Side-chain replacements in a minibinder against spinach oxygen-evolving enhancer protein 3

The target is chloroplastic oxygen-evolving enhancer protein 3 from Spinacia oleracea.

Target sequence: EARPIVVGPPPPLSGGLPGTENSDQARDGTLPYTKDRFYLQPLPPTEAAQRAKVSASEILNVKQFIDRKAWPSLQNDLRLRASYLRYDLKTVISAKPKDEKKSLQELTSKLFSSIDNLDHAAKIKSPTEAEKYYGQTVSNINEVLAKLG

Starting binder sequence: GEPDPFILFLEWFQRQLLEYAEWLEKQGGEEDPDYDDFEFVDEEGNVLSEEELEKILDKAEEQAKAAGNPEKAEREVEHLRFNLRRFGFLQ

This is the structural model for those sequences.
């Protein structure tokens, strides 16, 4: 039986009232327990592009898990690397001139659609679909990387 | 003063994901855990779909823009999404 964790709607903001701490103080108090394990360091656009290239290269390496039919390992590595890639591409896109943002956003959307399909292929343990969506993911990665200049 | 309840909600949420990560580590490295996973439920006990969880995060993101330090609050919501995706609760 799964352990339930109850999530309600976010409470309304109450900041700005006399005697209340601002969000900076609260954040300083909570960062230590996340920094060593979950902290996704924000990077400037140039460095974000570099980390995106590394994450993309690591996604290409999931082929080994397809070949070995190591489906949980494929999903775990793919999800981690895709999460870094998504975060860094958002940073890079935000720094692009307006006329370049739409093109990169469309390529990024296409890429993550293929990554989602590859994750699903691993969930259902289908080598045929995994090979198909891996190929699409490789093609989409190459298009995105060509835009990262 | 006391931290804003909205900020405490964000911090609480991240702590739940830390607890989940620690639980995963205690599974001894096995790919198939011996017992049940975590799941997010609404206040009535219904399992939240990815769409419902995204709606909660979208609302949190909107509120973060009005926080005392919006840049930090928005970053915390981005960290929640990152970890939820990393652990498979979001697409």
């Amino acid at each position: 039986e799964a352990r339930p964790i109850v999530v309600g709607p976010p409470p309304p903001l109450s900041g700005g009232l006399p005697g209340t701490e601002n969000s900076d103080q609260a954040r300083d108090g909570t960062l230590p327990y996340t920094k060593d394990r979950f902290y996704l360091q924000p990077l400037p656009p140039t460095e974000a592009a570099q980390r995106a290239k590394v994450s993309a290269s690591e996604i290409l390496n999931v082929k080994q898990f397809i070949d070995r039919k190591a489906w949980p390992s494929l999903q775990n590595d793919l999800r981690l690397r895709a999460s870094y890639l998504r975060y860094d591409l958002k940073t890079v896109i935000s720094a692009k001139p307006k006329d370049e943002k739409k093109s990169l956003q469309e390529l990024t959307s296409k890429l993550f659609s293929s990554i989602d399909n590859l994750d699903h292929a691993a969930k259902i343990k289908s080598p045929t679909e995994a090979e198909k969506y891996y190929g699409q993911t490789v093609s989409n990665i190459n298009e995105v990387l060509a835009k990262l200049g | 003063g006391e931290p804003d309840p909205f900020i405490l909600f964000l911090e609480w949420f991240q702590r739940q994901l830390l607890e989940y990560a620690e639980w995963l580590e205690k599974q001894g490295g096995e790919e198939d855990p011996d017992y049940d996973d975590f799941e997010f439920v609404d206040e009535e006990g219904n399992v939240l779909s990815e769409e419902e969880l995204e709606k909660i995060l979208d609302k949190a993101e909107e509120q973060a823009k009005a926080a005392g330090n919006p840049e930090k609050a928005e970053r915390e919501v981005e960290h929640l999404r990152f970890n939820l995706r990393r652990f498979g609760f979001l697409q």

All complexes are modeled and all binding outcomes are predicted from them; neither is measured.

In trial 1, the binder replacements Phe9Ser and Ala66Glu slightly weaken predicted binding. Phe9, in helix 1, rests against target Val7, Pro10 and Pro11, while Ala66, in helix 2, grazes target Leu13. Serine plausibly gives up nonpolar packing, but the variant cannot be placed reliably and neither replacement is isolated. The starting design remains the parent, the design on which the next trial builds.

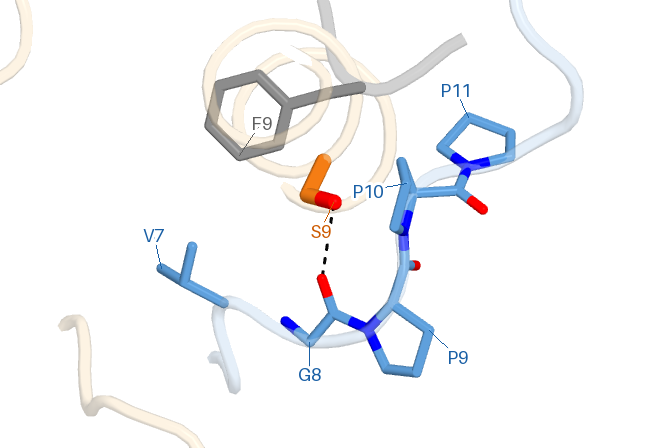
Phe9Ser near target Val7, Pro10 and Pro11, with the old binder overlaid on the new pose (old side chain gray, new orange, target residues blue). Dashes in these pictures mark polar contacts in a single prediction; the discussion ignores those that don't recur across predictions.

In trial 2, the Lys72Glu variant is predicted to bind about as well as the parent. In helix 3, lysine pairs with target Asp24; in a shifted pose, glutamate pairs with target Arg27 but approaches the negative Asp28. One salt bridge appears to substitute for another, and lysine stays.

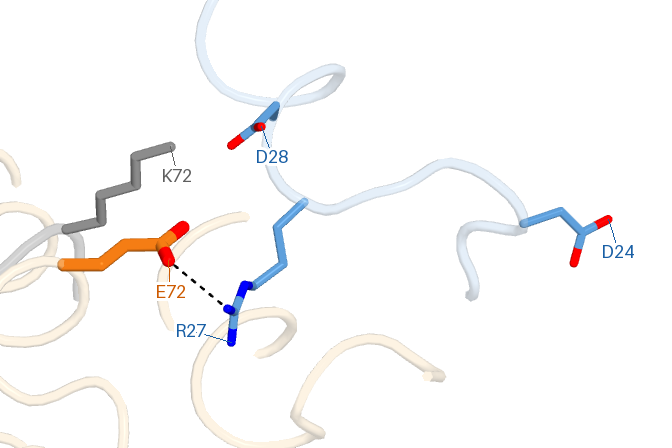
Lys72Glu with target Asp24, Arg27 and Asp28.

Per the model, Phe87Tyr in trial 3 probably lowers affinity, and it is discarded. Phe87, in helix 3, lies against target Phe38. An added hydroxyl may suit this nonpolar contact poorly, although the variant's pose is too uncertain to confirm that.

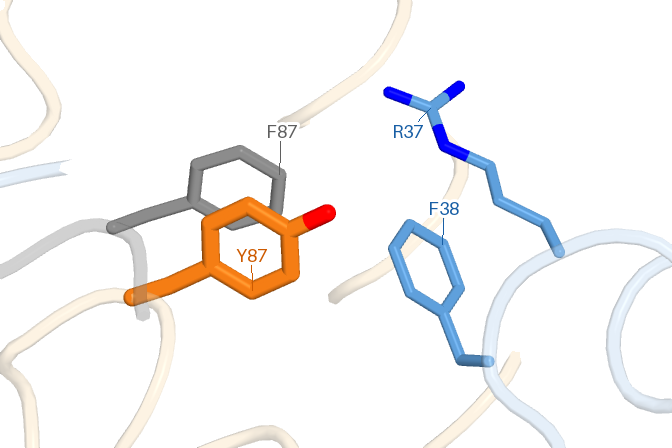
Phe87Tyr with target Arg37 and Phe38.

In trial 4, Glu11Met leaves predicted binding essentially unchanged and is not kept. Glu11, in helix 1, only brushes target Arg27, so there may be little to lose. The methionine variant has no dependable placement.

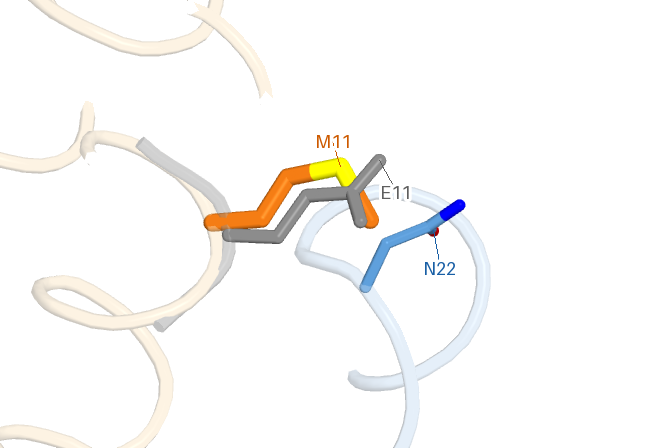
Glu11Met near target Asn22, with the old binder overlaid on the new pose.

All told, the Phe40Leu and Arg85Tyr variant of trial 5 is predicted to bind more strongly, and it becomes the parent. In the binder's strand, leucine preserves phenylalanine's packing with target Ile5 and Val7. In helix 3, tyrosine still lies against target Arg86, but without arginine's like charge. Relief of repulsion is a plausible cause, though neither replacement can be credited alone.

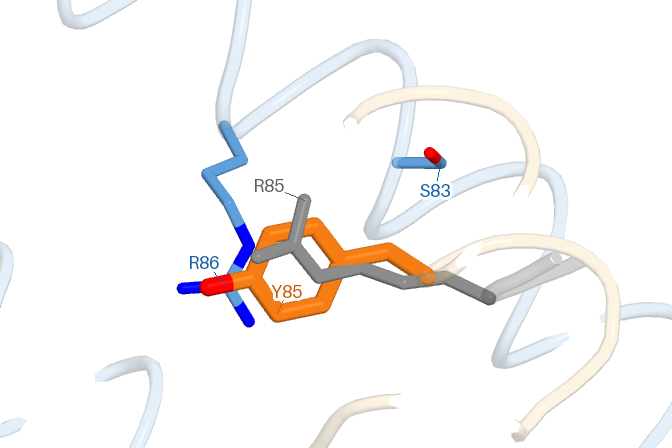
Arg85Tyr with target Ser83 and Arg86.

According to the model, Tyr35Met in trial 6 probably lowers affinity. The loop tyrosine packs against target Asn76, whereas methionine scarcely reaches target Asn76 and Arg79, and the pose shifts. The rigid ring may seat this loop better than a flexible chain, and it is retained.

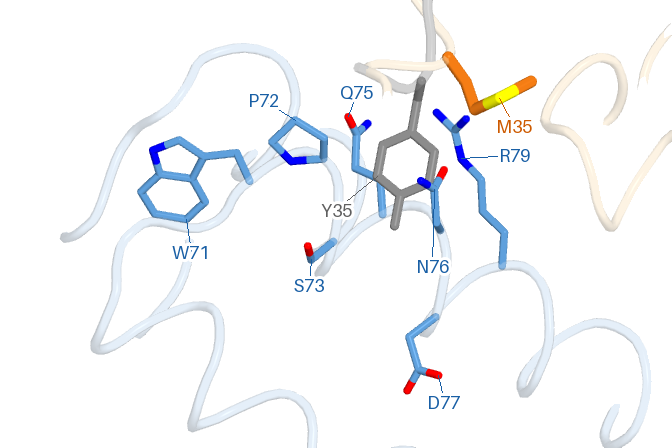
Tyr35Met with target Ser73, Asn76, Arg79 and their neighbors.

In trial 7, His79Gln greatly strengthens predicted binding and is carried forward. Histidine, in helix 3, hydrogen bonds to target Tyr39. Glutamine instead bonds to the target backbone at Phe38 and Leu40, while keeping the packing against Tyr39 and Leu40. Its amide, both a donor and an acceptor, seems well matched to this exposed main chain.

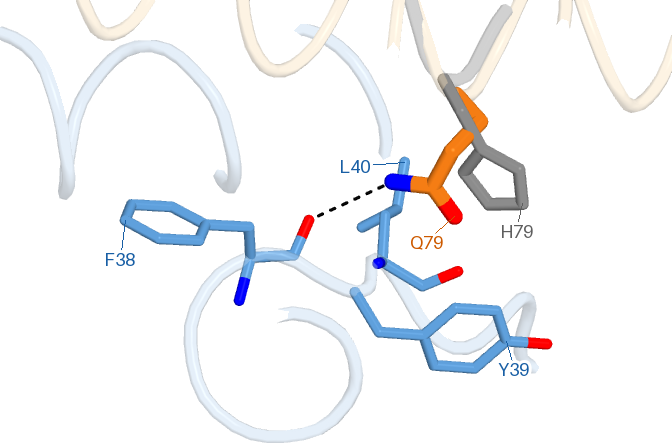
His79Gln with target Phe38, Tyr39 and Leu40.

The Glu19Ser variant of trial 8 binds more strongly in the model and becomes the parent. Glu19, in helix 1, just reaches target Thr30, and serine makes no lasting contact, so local contacts do not explain the gain. Elsewhere, binder Trp12 settles against target Pro10 and Pro11, although some other packing is lost.

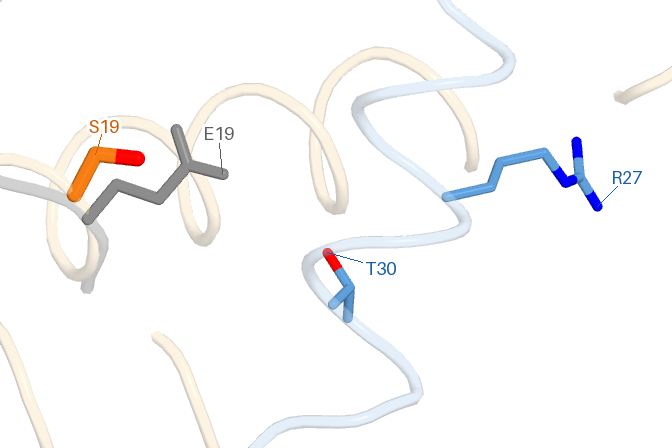
Glu19Ser with target Arg27 and Thr30.

Per the model, Arg75Glu with Gln79Ile in trial 9 probably lowers affinity sharply, and the pair is dropped. These helix 3 positions still touch target Pro42 and Tyr39, respectively. However, Arg75's hydrogen bond to the target backbone at Leu40 disappears, as do Gln79's bonds at Phe38 and Leu40. Packing alone apparently cannot replace these bonds, though each replacement's share is unknown.

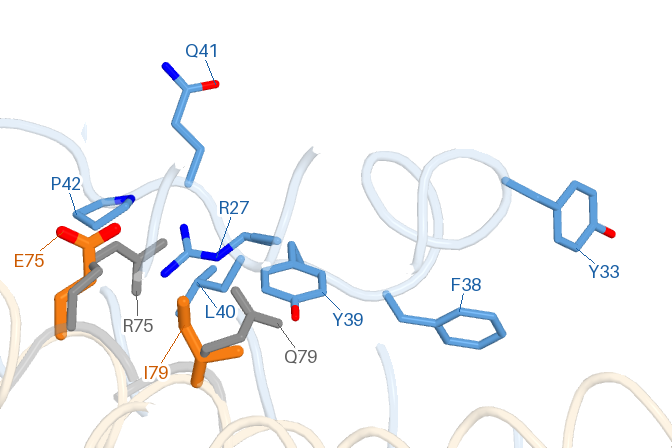
Arg75Glu and Gln79Ile with target Phe38, Tyr39, Leu40 and Pro42.

In trial 10, Gln27Glu leaves computed binding about the same. Neither side chain at this helix 1 position engages the target steadily, which probably explains why the added charge matters little. The parent stands.

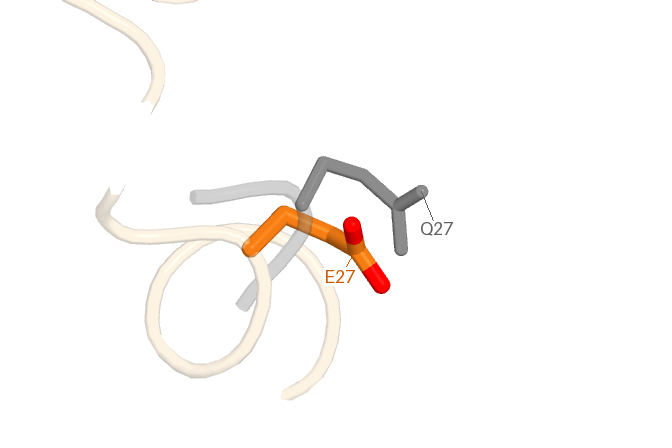
Gln27Glu, with no target residue close enough to draw.

The Arg86Trp variant of trial 11 is expected to bind far more weakly and is set aside. Binder Arg86, in helix 3, hydrogen bonds to the backbone of target Arg37 and lies against target Phe38 and Leu80. A bulky indole may be unable to reproduce this arrangement, but the model offers no trustworthy pose for it.

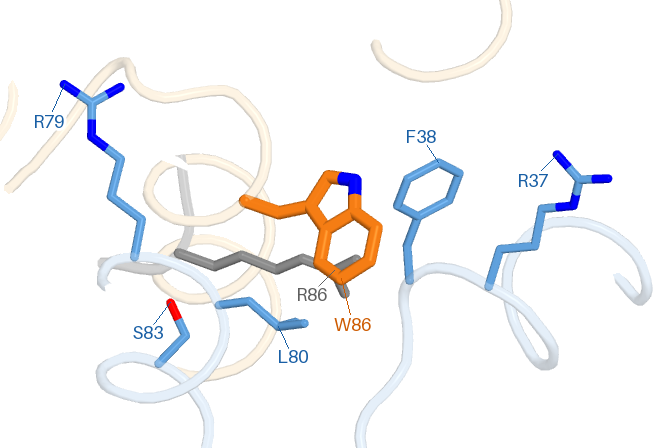
Arg86Trp with target Arg37, Phe38 and Leu80.

In trial 12, Arg86Ala probably lowers modeled affinity. Alanine still touches target Phe38 and Leu80 but cannot make arginine's bond to the target Arg37 backbone. Together with the tryptophan result, this suggests that the site favors a long, flexible hydrogen bond donor. Arginine stays.

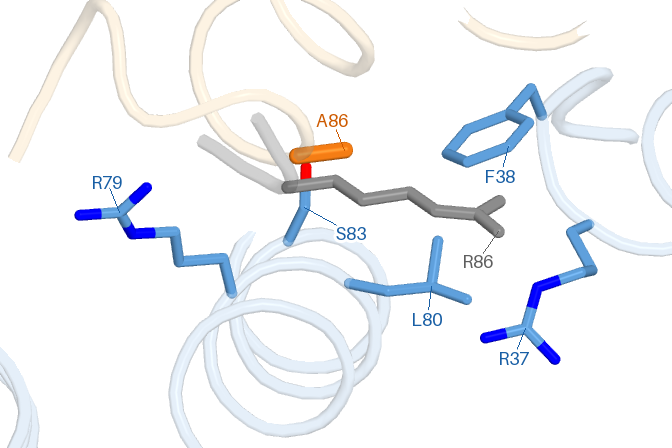
Arg86Ala with target Arg37, Phe38 and Leu80.

In trial 13, Glu78Tyr greatly weakens predicted binding and is rejected. Glutamate, in helix 3, hydrogen bonds to target Tyr87. Tyrosine keeps the packing there but bonds to target Lys90 instead, and binder Arg75 loses its bond to the target Leu40 backbone. The larger, uncharged ring may disturb how the helix sits.

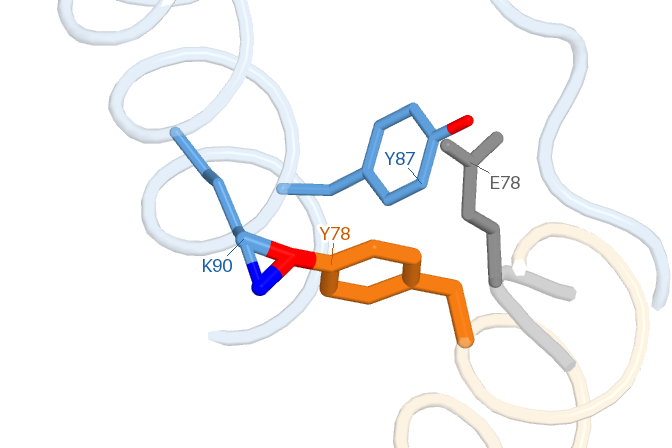
Glu78Tyr with target Tyr87 and Lys90.

All told, the Trp23Tyr and Asp36Glu variant of trial 14 binds far more weakly in the model. Either aromatic residue at position 23, in helix 1, contacts target Arg3. In the loop, Glu36 keeps aspartate's salt bridge to target Arg79 and adds a hydrogen bond to target Gln75, but also approaches target Asp119. Repulsion there could contribute, as could the smaller ring at position 23. Neither replacement is kept.

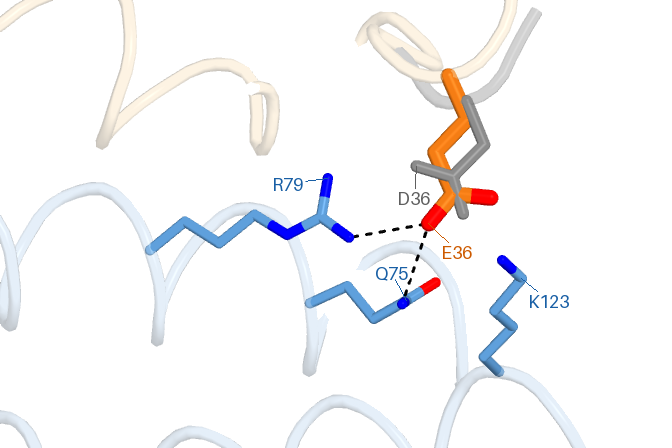
Asp36Glu with target Gln75, Arg79 and Lys123.

Per the model, Arg15Lys in trial 15 probably does not alter affinity. Arginine, in helix 1, rests on target Gln25, while lysine bonds to the target backbone at Ala26 and Asp28 and forms a salt bridge with the latter. The added contacts bring no evident benefit, perhaps because they displace interactions with water. The parent is retained.

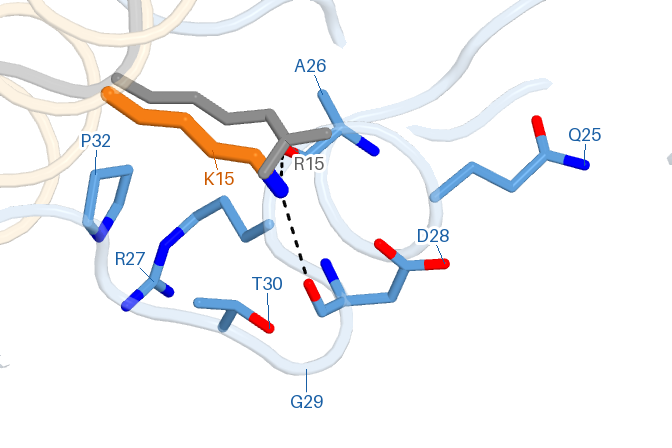
Arg15Lys with target Gln25, Ala26, Arg27 and Asp28.

In trial 16, Asp36Trp and Arg75Val severely weaken predicted binding and are discarded. Tryptophan forfeits the loop's salt bridge to target Arg79 and only skims the surface. Valine loses arginine's contacts with target Pro42 and the Leu40 backbone. Either loss of a polar anchor, or both, could be responsible.

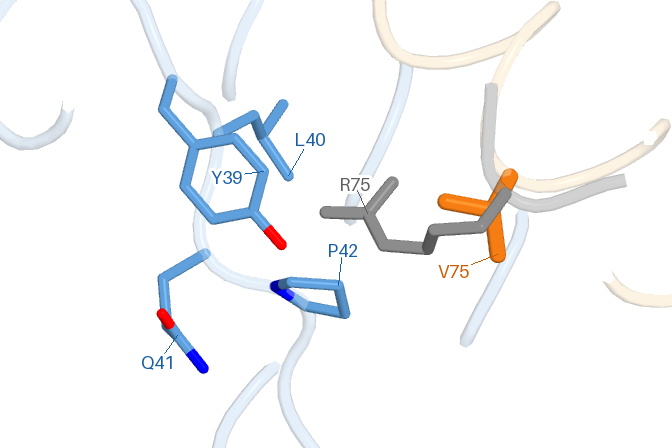
Arg75Val with target Tyr39, Leu40, Gln41 and Pro42.

The Arg15Leu and Glu76Leu variant of trial 17 is predicted to bind more weakly and is not adopted. Binder position 15 moves from target Gln25 to Ala26 and Gly29, while position 76, in helix 3, has no stable contact before or after. Binder Arg86 loses its hold on target Arg37 and Phe38, suggesting an indirect effect that cannot be assigned to either replacement.

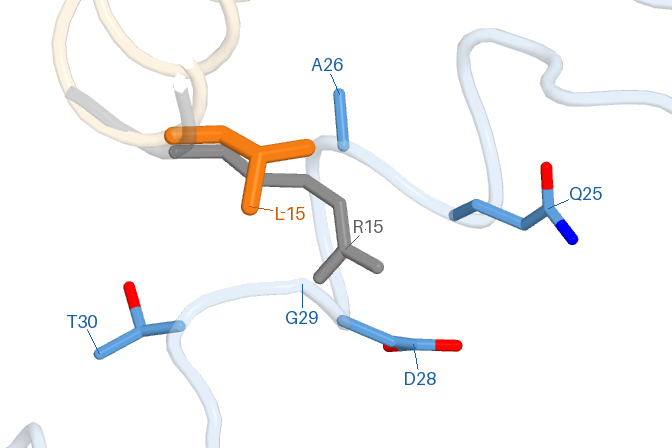
Arg15Leu with target Gln25, Ala26 and Gly29.

The best design overall comes from trial 8 and carries Glu19Ser, Phe40Leu, His79Gln and Arg85Tyr. Its interface is modeled with confidence, and it is predicted to bind far better than the starting design.

Final binder sequence: GEPDPFILFLEWFQRQLLSYAEWLEKQGGEEDPDYDDFELVDEEGNVLSEEELEKILDKAEEQAKAAGNPEKAEREVEQLRFNLYRFGFLQ

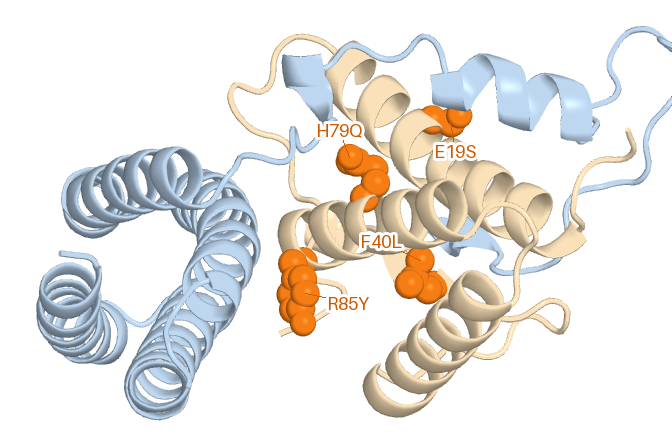
The final complex, with the target pale blue, the binder pale orange and side chains that differ from the start as orange spheres.

The predictions favor a binder that pairs a strand with the target's N-terminal segment and lays a helix across target Phe38 to Leu40. Binder Asp37, Glu39 and Val41 pair through their backbones with target Arg3, Ile5 and Val7. Nonpolar side chains at binder positions 9, 13, 38 and 40 cover that segment, and Trp12 meets the nearby target prolines.

In helix 3, the best supported preferences are glutamine at 79 and arginine at 86 for bonding to the target backbone, glutamate at 78 for target Tyr87, and phenylalanine at 87 for target Phe38. Paired replacements suggest, less firmly, arginine at 75, a short acidic residue at loop position 36 facing target Arg79, and an uncharged residue at 85 beside target Arg86. Tyrosine is favored at binder position 35, as is serine at 19, although the latter has no clear structural explanation.

The predictions disfavor exchanging the polar anchors for hydrophobic or aromatic residues, even where packing survives. Single replacements at binder positions 11, 15, 27 and 72 make little predicted difference, and new contacts alone are no assurance of a better design.